The target is a plasmid stabilization system protein from Alphaproteobacteria.

Target sequence: MNVNFTPQAIADLGEIHIRISQFDRNAADRVLSRIRQVIEIFESFPLLGREGGVEDTREFAISGLPYTIVYRILSPSDLDILTIVHQRKLYPPQED

Starting nanobody, numbered sequentially along the chain: QVQLVESGGGSVQPGESLRLSCQASGRVFFIPAMAWYRQAPGKQRELVARITFGGNTEYGDSAWGRFTISRDNTRNTVYLQMTSLNVEDTAVYYCNGDLRGAGSPGDGEDYWGRGTQVTVSS

Co-folded model of the target and the binder:
């Protein structure tokens, strides 16, 4: 499976790194490495994420991090990483 | 599975400038940290500059104040702008990609280019 990144996904990764680096630069590097390792799994297991609510998207919540990878399988050989979102944005807290 | 290809090396006179670039290809995804190292004949390889995905930079003593590292995350490319070159800057310059963010060569999964020669002579 060929894994491609949209411009939005690249921007999201940069934003994640910048935000964490303000507090711990080494942690920011490790988080990006962890996200990379999870995405590598999709090369062999593209159906690992659950089906998303939008147009043939899939979602994978990263264990131990507050991030979800949103991706789309374009063909039998091609997969796009669409965005990497903080779980609070995906599931905003209820007012109660 | 990642290939790093350096370019922009060559021969220049003291005081001149060069810009090196290194493009990653193959199964790249994204590279958490990229760096330039150099090795002059008979010397150990030394860090020139390192840049993270978010743009944090670190410079070796030899580069301080004269060199600038930058990167284009969408092209998986890292650059080294070298100014005020002198004969002590003559070396092979190597591109490094650190996939685990370990901060040191060999501490994690990383990749190296074959190098580009920079020669400063009158």
């Amino acid at each position: 499976m060929n894994v491609n990144f949209t411009p939005q996904a690249i921007a999201d990764l940069g934003e994640i790194h910048i935000r964490i680096s303000q507090f711990d630069r080494n942690a920011a590097d490790r988080v990006l490495s962890r996200i990379r390792q999870v995405i590598e799994i999709f090369e062999s297991f593209p159906l690992l994420g659950r089906e998303g609510g939008v147009e043939d998207t899939r979602e994978f919540a990263i264990s131990g991090l507050p991030y979800t990878i949103v991706y789309r399988i374009l063909s039998p050989s091609d997969l796009d990483i669409l965005t990497i979102v903080h779980q609070r944005k995906l599931y905003p807290p209820q007012e109660d | 599975q990642v290939q790093l290809v350096e370019s922009g090396g060559g021969s220049v006179q003291p005081g001149e400038s060069l810009r090196l670039s290194c493009q990653a290809s193959g199964r790249v995804f994204f590279i958490p940290a990229m760096a330039w190292y150099r090795q002059a004949p008979g010397k150990q390889r030394e860090l020139v500059a390192r840049i993270t995905f978010g743009g944090n930079t670190e410079y070796g003593d030899s580069a301080w104040g004269r060199f600038t590292i930058s990167r284009d995350n969408t092209r998986n490319t890292v650059y080294l702008q070298m100014t005020s070159l002198n004969v002590e800057d003559t070396a092979v310059y190597y591109c490094n990609g650190d996939l685990r963010g370990a901060g040191s060569p060999g501490d994690g999964e990383d990749y190296w280019g074959r190098g580009t020669q920079v020669t400063v002579s009158s």

All structures and binding changes here are computed predictions, not experimental observations.

Step 1 introduces F30M and P32R in CDR1 and N56F in CDR2. F30 lies against target F5, L13, L32 and R36, P32 touches target L32, and N56 hydrogen-bonds to target S21. The variant is predicted to bind far less strongly than its parent, the starting design, and is dropped. It has no reliable placement, but losing an aromatic ring and adding charge beside a hydrophobic patch could both hurt.

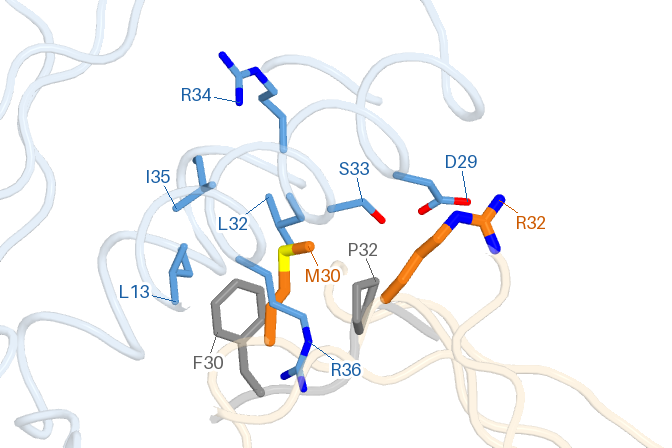
F30M and P32R overlaid on the parent's pose near target L13, L32 and R36, with old side chains gray, new ones orange and target residues blue. In every panel, a dashed line is a polar contact in that particular model; the description keeps to bonds found in a majority of the models.

Step 2 pairs P32M with T57R in CDR2. P32 rests on target L32, while T57 grazes target R25. When introduced into this binder, the mutations severely impair predicted binding, and the parent stays. The complex is uncertain; methionine may loosen a loop that proline restrains, and arginine may repel target R25.

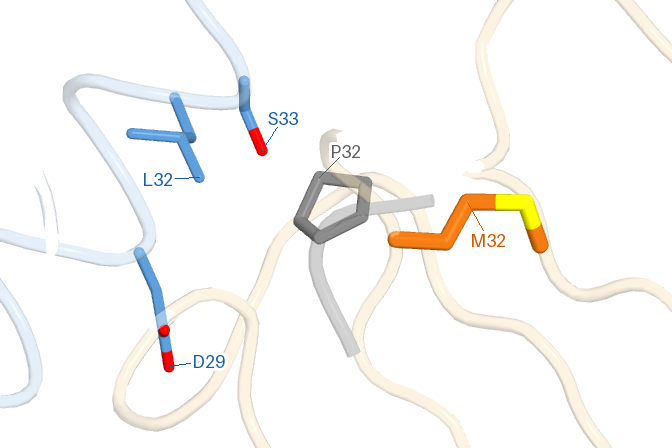
P32M on the parent's pose, beside target D29, L32 and S33.

Step 3 makes F29L in CDR1 and R100Q in CDR3. F29 contacts target V3, F5, R36, I39, E40 and E43, and R100 has a backbone hydrogen bond with target S33. Relative to the parent, the pair is predicted to strongly disfavor complex formation and is discarded. L29 loses target E43, and Q100 makes only glancing contacts. Binder V28 and F30 lose their backbone hydrogen bonds to target R36, although L99 gains one, so the smaller leucine may let CDR1 slip.

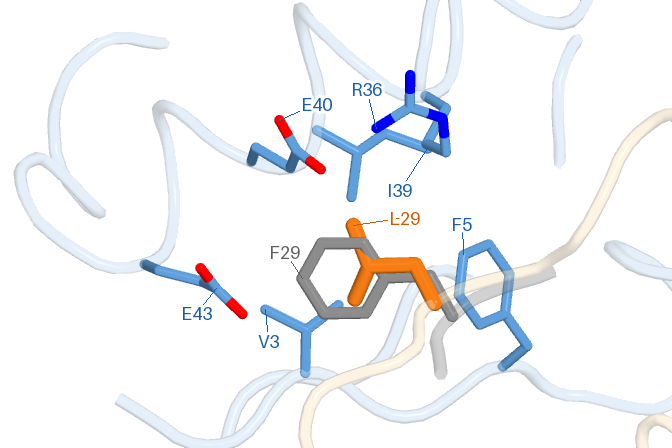
F29L among target V3, F5, R36, I39, E40 and E43.

Step 4 combines E58D in CDR2 with A102P in CDR3. Neither old residue holds a steady target contact. The calculation suggests better binding, and this variant becomes the parent. D58 forms a salt bridge with target R25, and P102 sits against target D29, while hydrogen bonds from N56 to target S21 and L99 to target S33 disappear. The shorter acid may place its charge better, and proline may steady CDR3, but their contributions cannot be separated.

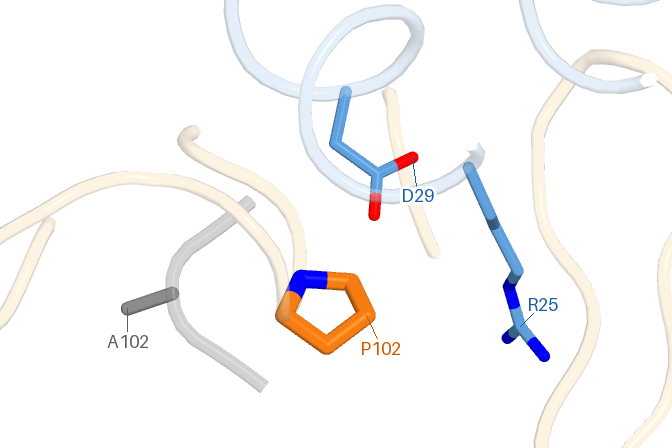
A102P with target R25 and D29.

Step 5 makes D58L along with L99P and G103S in CDR3. D58 pairs with target R25, L99 leans on target R36, and G103 has a backbone hydrogen bond with target D29. With these mutations, predicted affinity falls sharply, so the parent is kept. No dependable pose emerges. Leucine cannot keep the salt bridge, and the other two changes may restrict the shapes CDR3 can adopt.

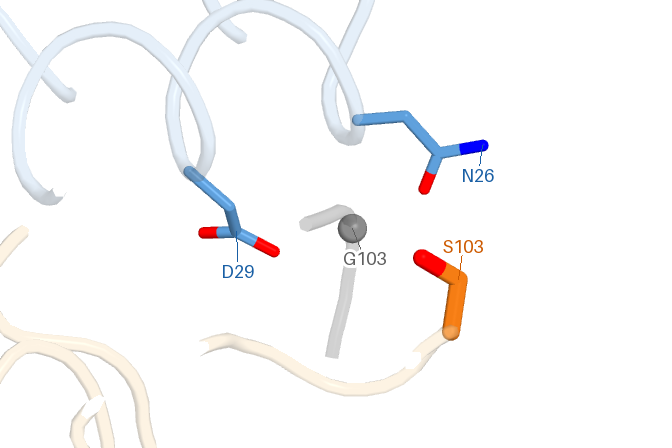
G103S on the parent's pose, near target N26 and D29.

In step 6, consider F30N and the CDR2 mutation F53W. Both phenylalanines contact target L13 and L32, and F53 also reaches target I10 and G14. The pair greatly worsens modelled binding and is set aside. The binding geometry is unresolved, but asparagine is probably too polar for this patch, and tryptophan may be too bulky.

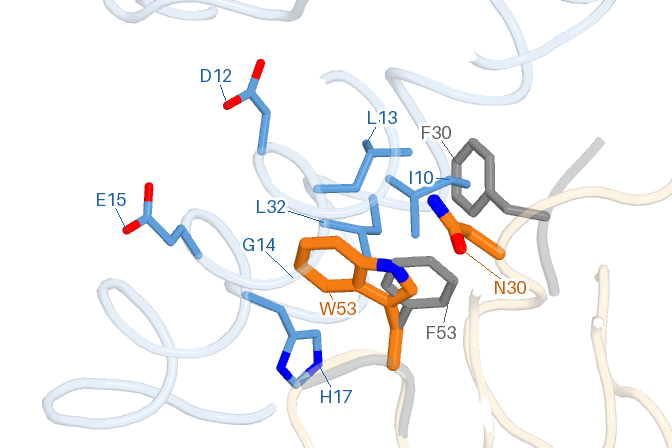
F30N and F53W on the parent's pose, with target I10, L13, G14 and L32.

Step 7 joins F29L to T52I in CDR2. F29 spans the patch around target F5 and I39, and T52 lies against target H17. In the prediction, this variant binds far less strongly than the parent, which stays. Its contacts cannot be assigned with confidence. F29L also appears in step 3, which casts suspicion on losing the ring without isolating it.

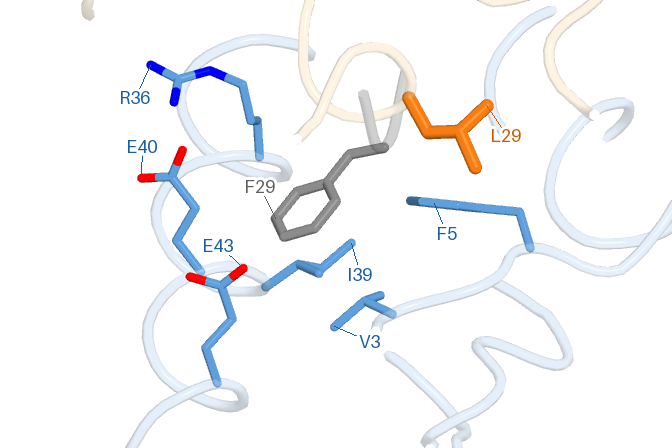
F29L beside target V3, F5, I39 and E43.

Step 8 makes P32G and, in CDR3, S104T. P32 now only brushes target R36, and S104 skims target D29, R30 and S33. Introduced together, they badly impair computed binding and are not kept. No clear pose results, and such light contacts do not explain the loss. Glycine may leave CDR1 too flexible.

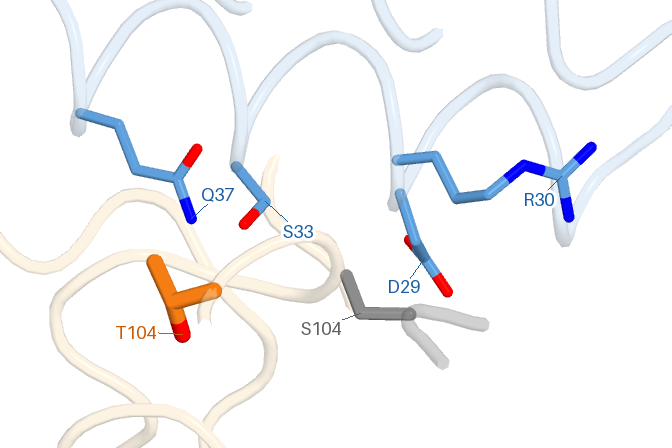
S104T on the parent's pose, near target D29, R30, S33 and Q37.

Step 9 combines N56D with the reversion P102A. N56 rests against target R25, and P102 against target D29. Relative to the parent, the modelled pair disfavors complex formation and is dropped. D56 adds a salt bridge to target R25, but A102 has no steady contact. Binder R27 also stops packing against target E43 and moves away from the like charge of target R36. Losing the proline plausibly outweighs the new charge pair.

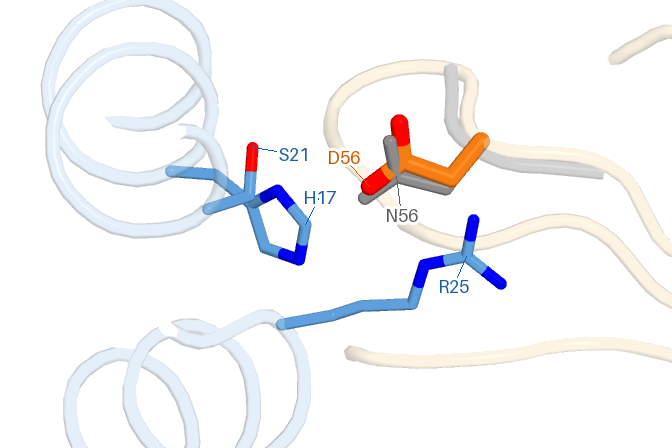
N56D with target H17, S21 and R25.

Step 10 makes S104H and P105L in CDR3. S104 lightly touches target D29, R30 and S33, while P105 has no lasting contact. The prediction suggests poorer binding, and the parent remains. H104 only grazes target R34, L105 still has no partner, and binder P32 regains target L32. These contacts do not account for the decline.

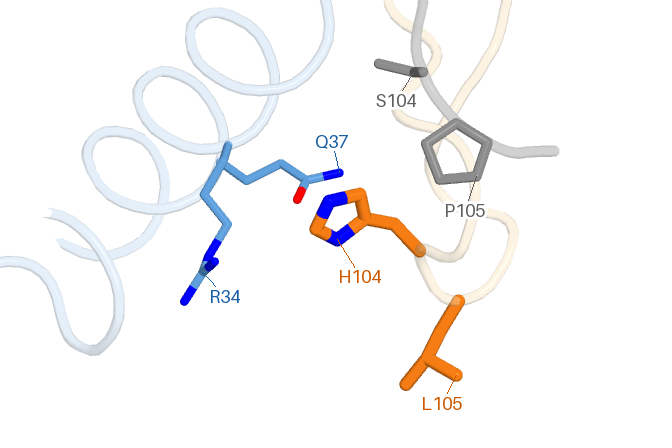
S104H and P105L near target R34 and Q37, with the parent overlaid on the variant's pose.

Step 11 brings together F30Y, G54Y and S104N. F30 occupies the patch around target L13 and L32, G54 in CDR2 skims target G14, H17 and I18, and S104 sits at the interface edge. So modified, the binder suffers a large fall in predicted affinity, and nothing is carried forward. Without a trustworthy pose, a buried hydroxyl at position 30 and crowding at 54 remain conjectures.

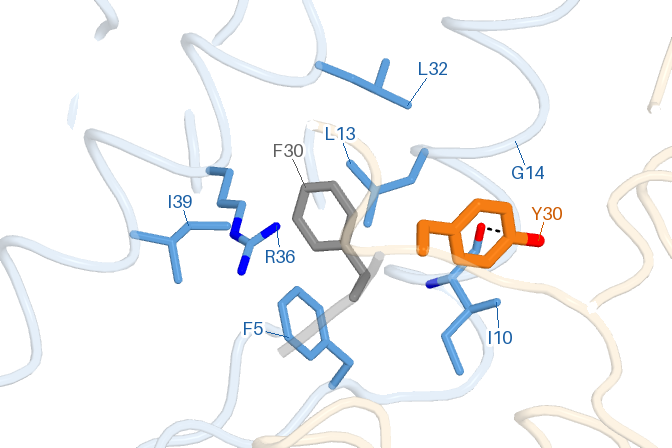
F30Y among target F5, L13, L32 and R36.

For step 12, consider F30W, T52Y and P102G. F30 contacts target F5, L13, L32 and R36, T52 meets target H17, and P102 meets target D29. The trio makes expected binding much worse and is discarded. Its placement is uncertain. Two enlarged side chains may overfill their sites, while glycine removes a restraint from CDR3.

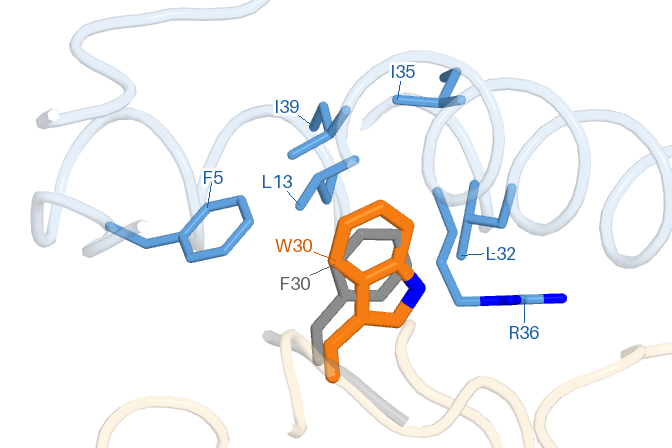
F30W with target F5, L13, L32, I35, R36 and I39.

Step 13 makes G54D and reverts position 58 with D58E. G54 lies just within reach of target G14, H17 and I18, and D58 bridges to target R25. The variant is computed to bind far less strongly than the parent, which is retained. No convincing complex emerges. There may be little room for a side chain at 54, and glutamate at 58 makes no steady contact in the starting design.

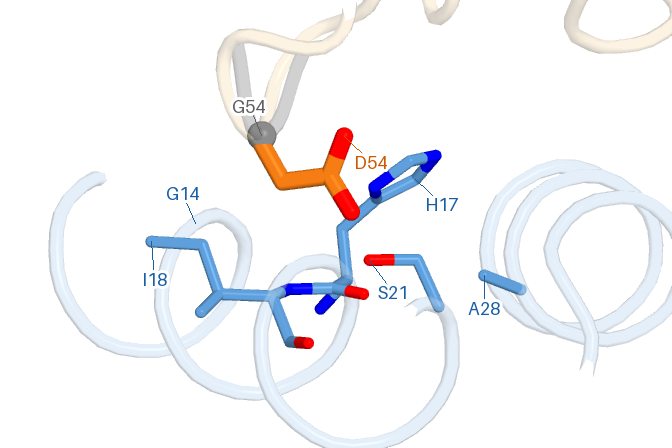
G54D on the parent's pose, beside target G14, H17 and I18.

Step 14 pairs F29L with S104G. F29 reaches from target V3 and F5 to the helix carrying R36 and I39, whereas S104 makes only marginal contact. In this binder, the mutations greatly impair predicted binding and are dropped. L29 merely brushes target V3 and F5, and G104 grazes target R30, although N56 recovers its hydrogen bond to target S21. With three different partners F29L fares badly, suggesting that leucine cannot replace the broad aromatic face.

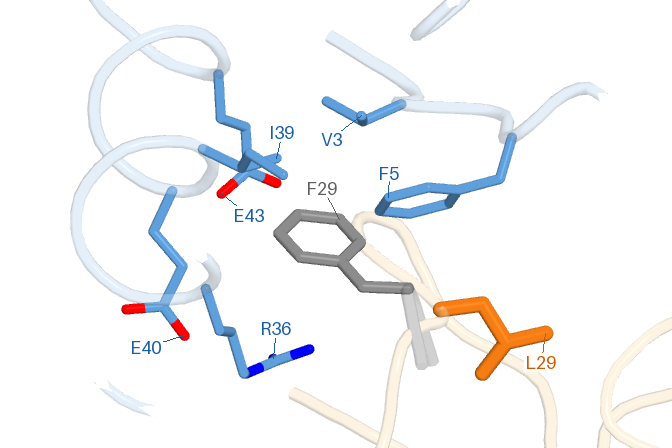
F29L near target V3, F5, R36 and I39.

Step 15 introduces F53V and L99G. F53 covers target I10, L13, G14 and L32, and L99 lies along target R36. Relative to the parent, they strongly disfavor complex formation in the model, and neither is kept. The new contacts are uncertain, but both mutations shrink nonpolar side chains and probably leave gaps.

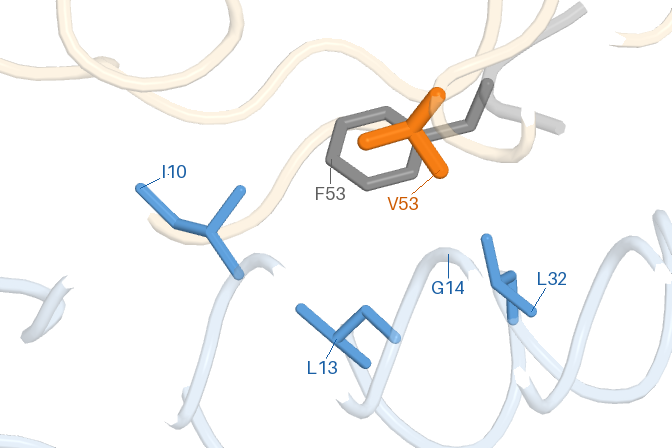
F53V with target I10, L13, G14 and L32.

Step 16 makes P32Q, G54N and S104W. All three old residues touch lightly, P32 at target R36, G54 around target H17 and S104 around target R30. The calculation suggests far poorer binding, so the parent stands. It yields no reliable arrangement. The proline and glycine may matter for loop shape, and tryptophan may crowd the target helix.

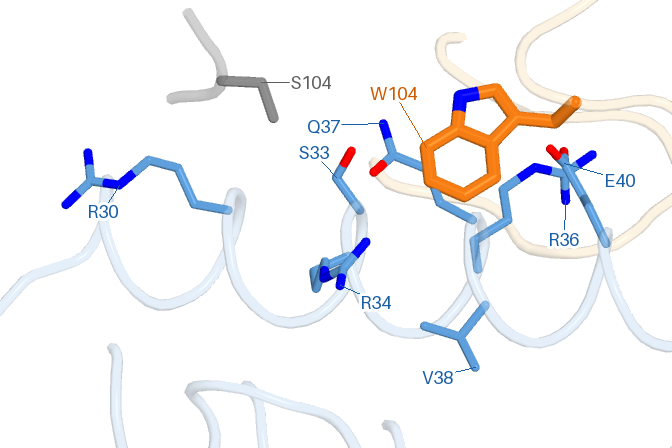
S104W on the parent's pose, near target R30, S33, R34 and Q37.

Step 17 combines A33I in CDR1 with T52S and N56D. A33 has no steady contact, T52 rests on target H17, and N56 on target R25. Through these mutations predicted affinity rises, and the variant becomes the parent. I33 reaches target D29, S52 adds a hydrogen bond to target H17, and D56 adds a salt bridge to target R25. Backbone hydrogen bonds also form from T57 to target R25 and from L99 to target S33. The richer polar network probably helps, though no single mutation can take the credit. Unlike in step 9, N56D here has P102 alongside it.

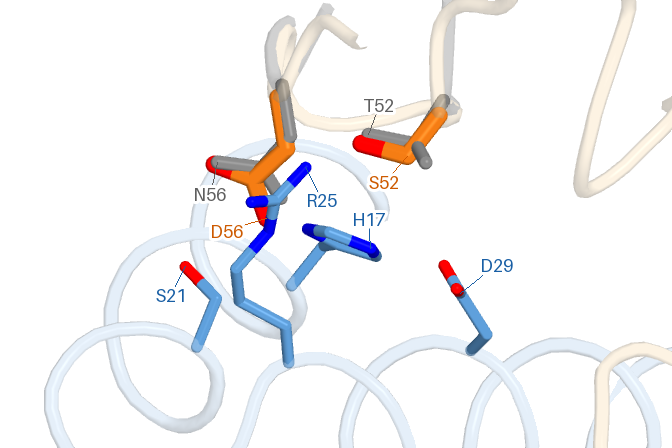
N56D and T52S with target H17, S21, R25 and D29.

In step 18, consider P32A, F53M and D56E. P32 now sits against target S33, F53 covers the patch around target L13, and D56 pairs with target R25. The set greatly worsens predicted binding and is dropped. No pose is well defined. Each replacement is more flexible than the original, which may cost the binder its fit.

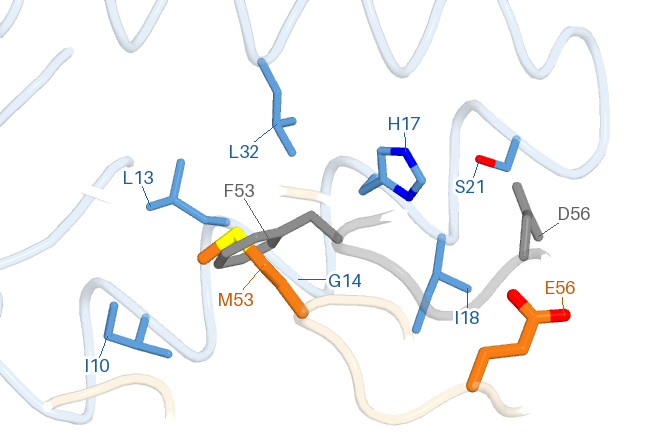
F53M and D56E near target I10, L13, H17 and L32.

The best design overall comes from step 17. It carries A33I, T52S, N56D, E58D and A102P, and is predicted to bind far better than the starting nanobody, with a confidently modelled interface.

Final sequence: QVQLVESGGGSVQPGESLRLSCQASGRVFFIPIMAWYRQAPGKQRELVARISFGGDTDYGDSAWGRFTISRDNTRNTVYLQMTSLNVEDTAVYYCNGDLRGPGSPGDGEDYWGRGTQVTVSS

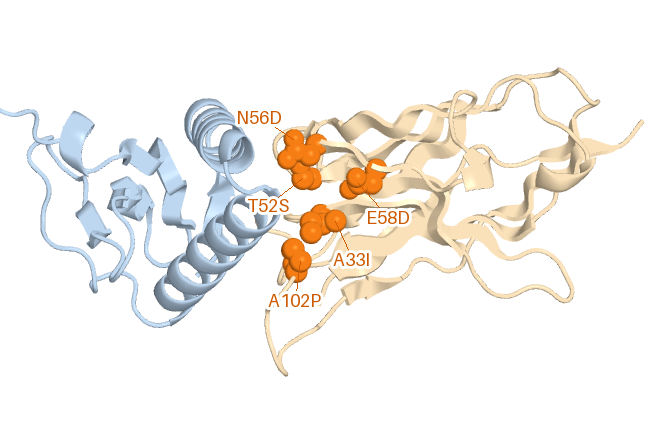
The whole final complex, with the target pale blue, the binder pale orange and side chains that differ from the start as orange spheres.

The predictions favor phenylalanines at binder positions 29, 30 and 53, covering the hydrophobic surface of target V3, F5, I10, L13, L32 and I39. Around them, backbone hydrogen bonds tie CDR1 to target R36 and CDR3 to target S33, while binder R27 and R50 pair with target E43 and D29. The favored combination also places short acids at 56 and 58 beside target R25, a small hydroxyl at 52 beside target H17, I33 and P102 against target D29, and L99 along target R36.

The predictions disfavor variants that resize the phenylalanines or make them polar, replace binder P32, G54 or P102, or alter the lightly engaged CDR3 stretch at 104 and 105. Because every step changes several residues, these preferences are firmest where they recur, at binder F29, F30, P32, F53 and G54.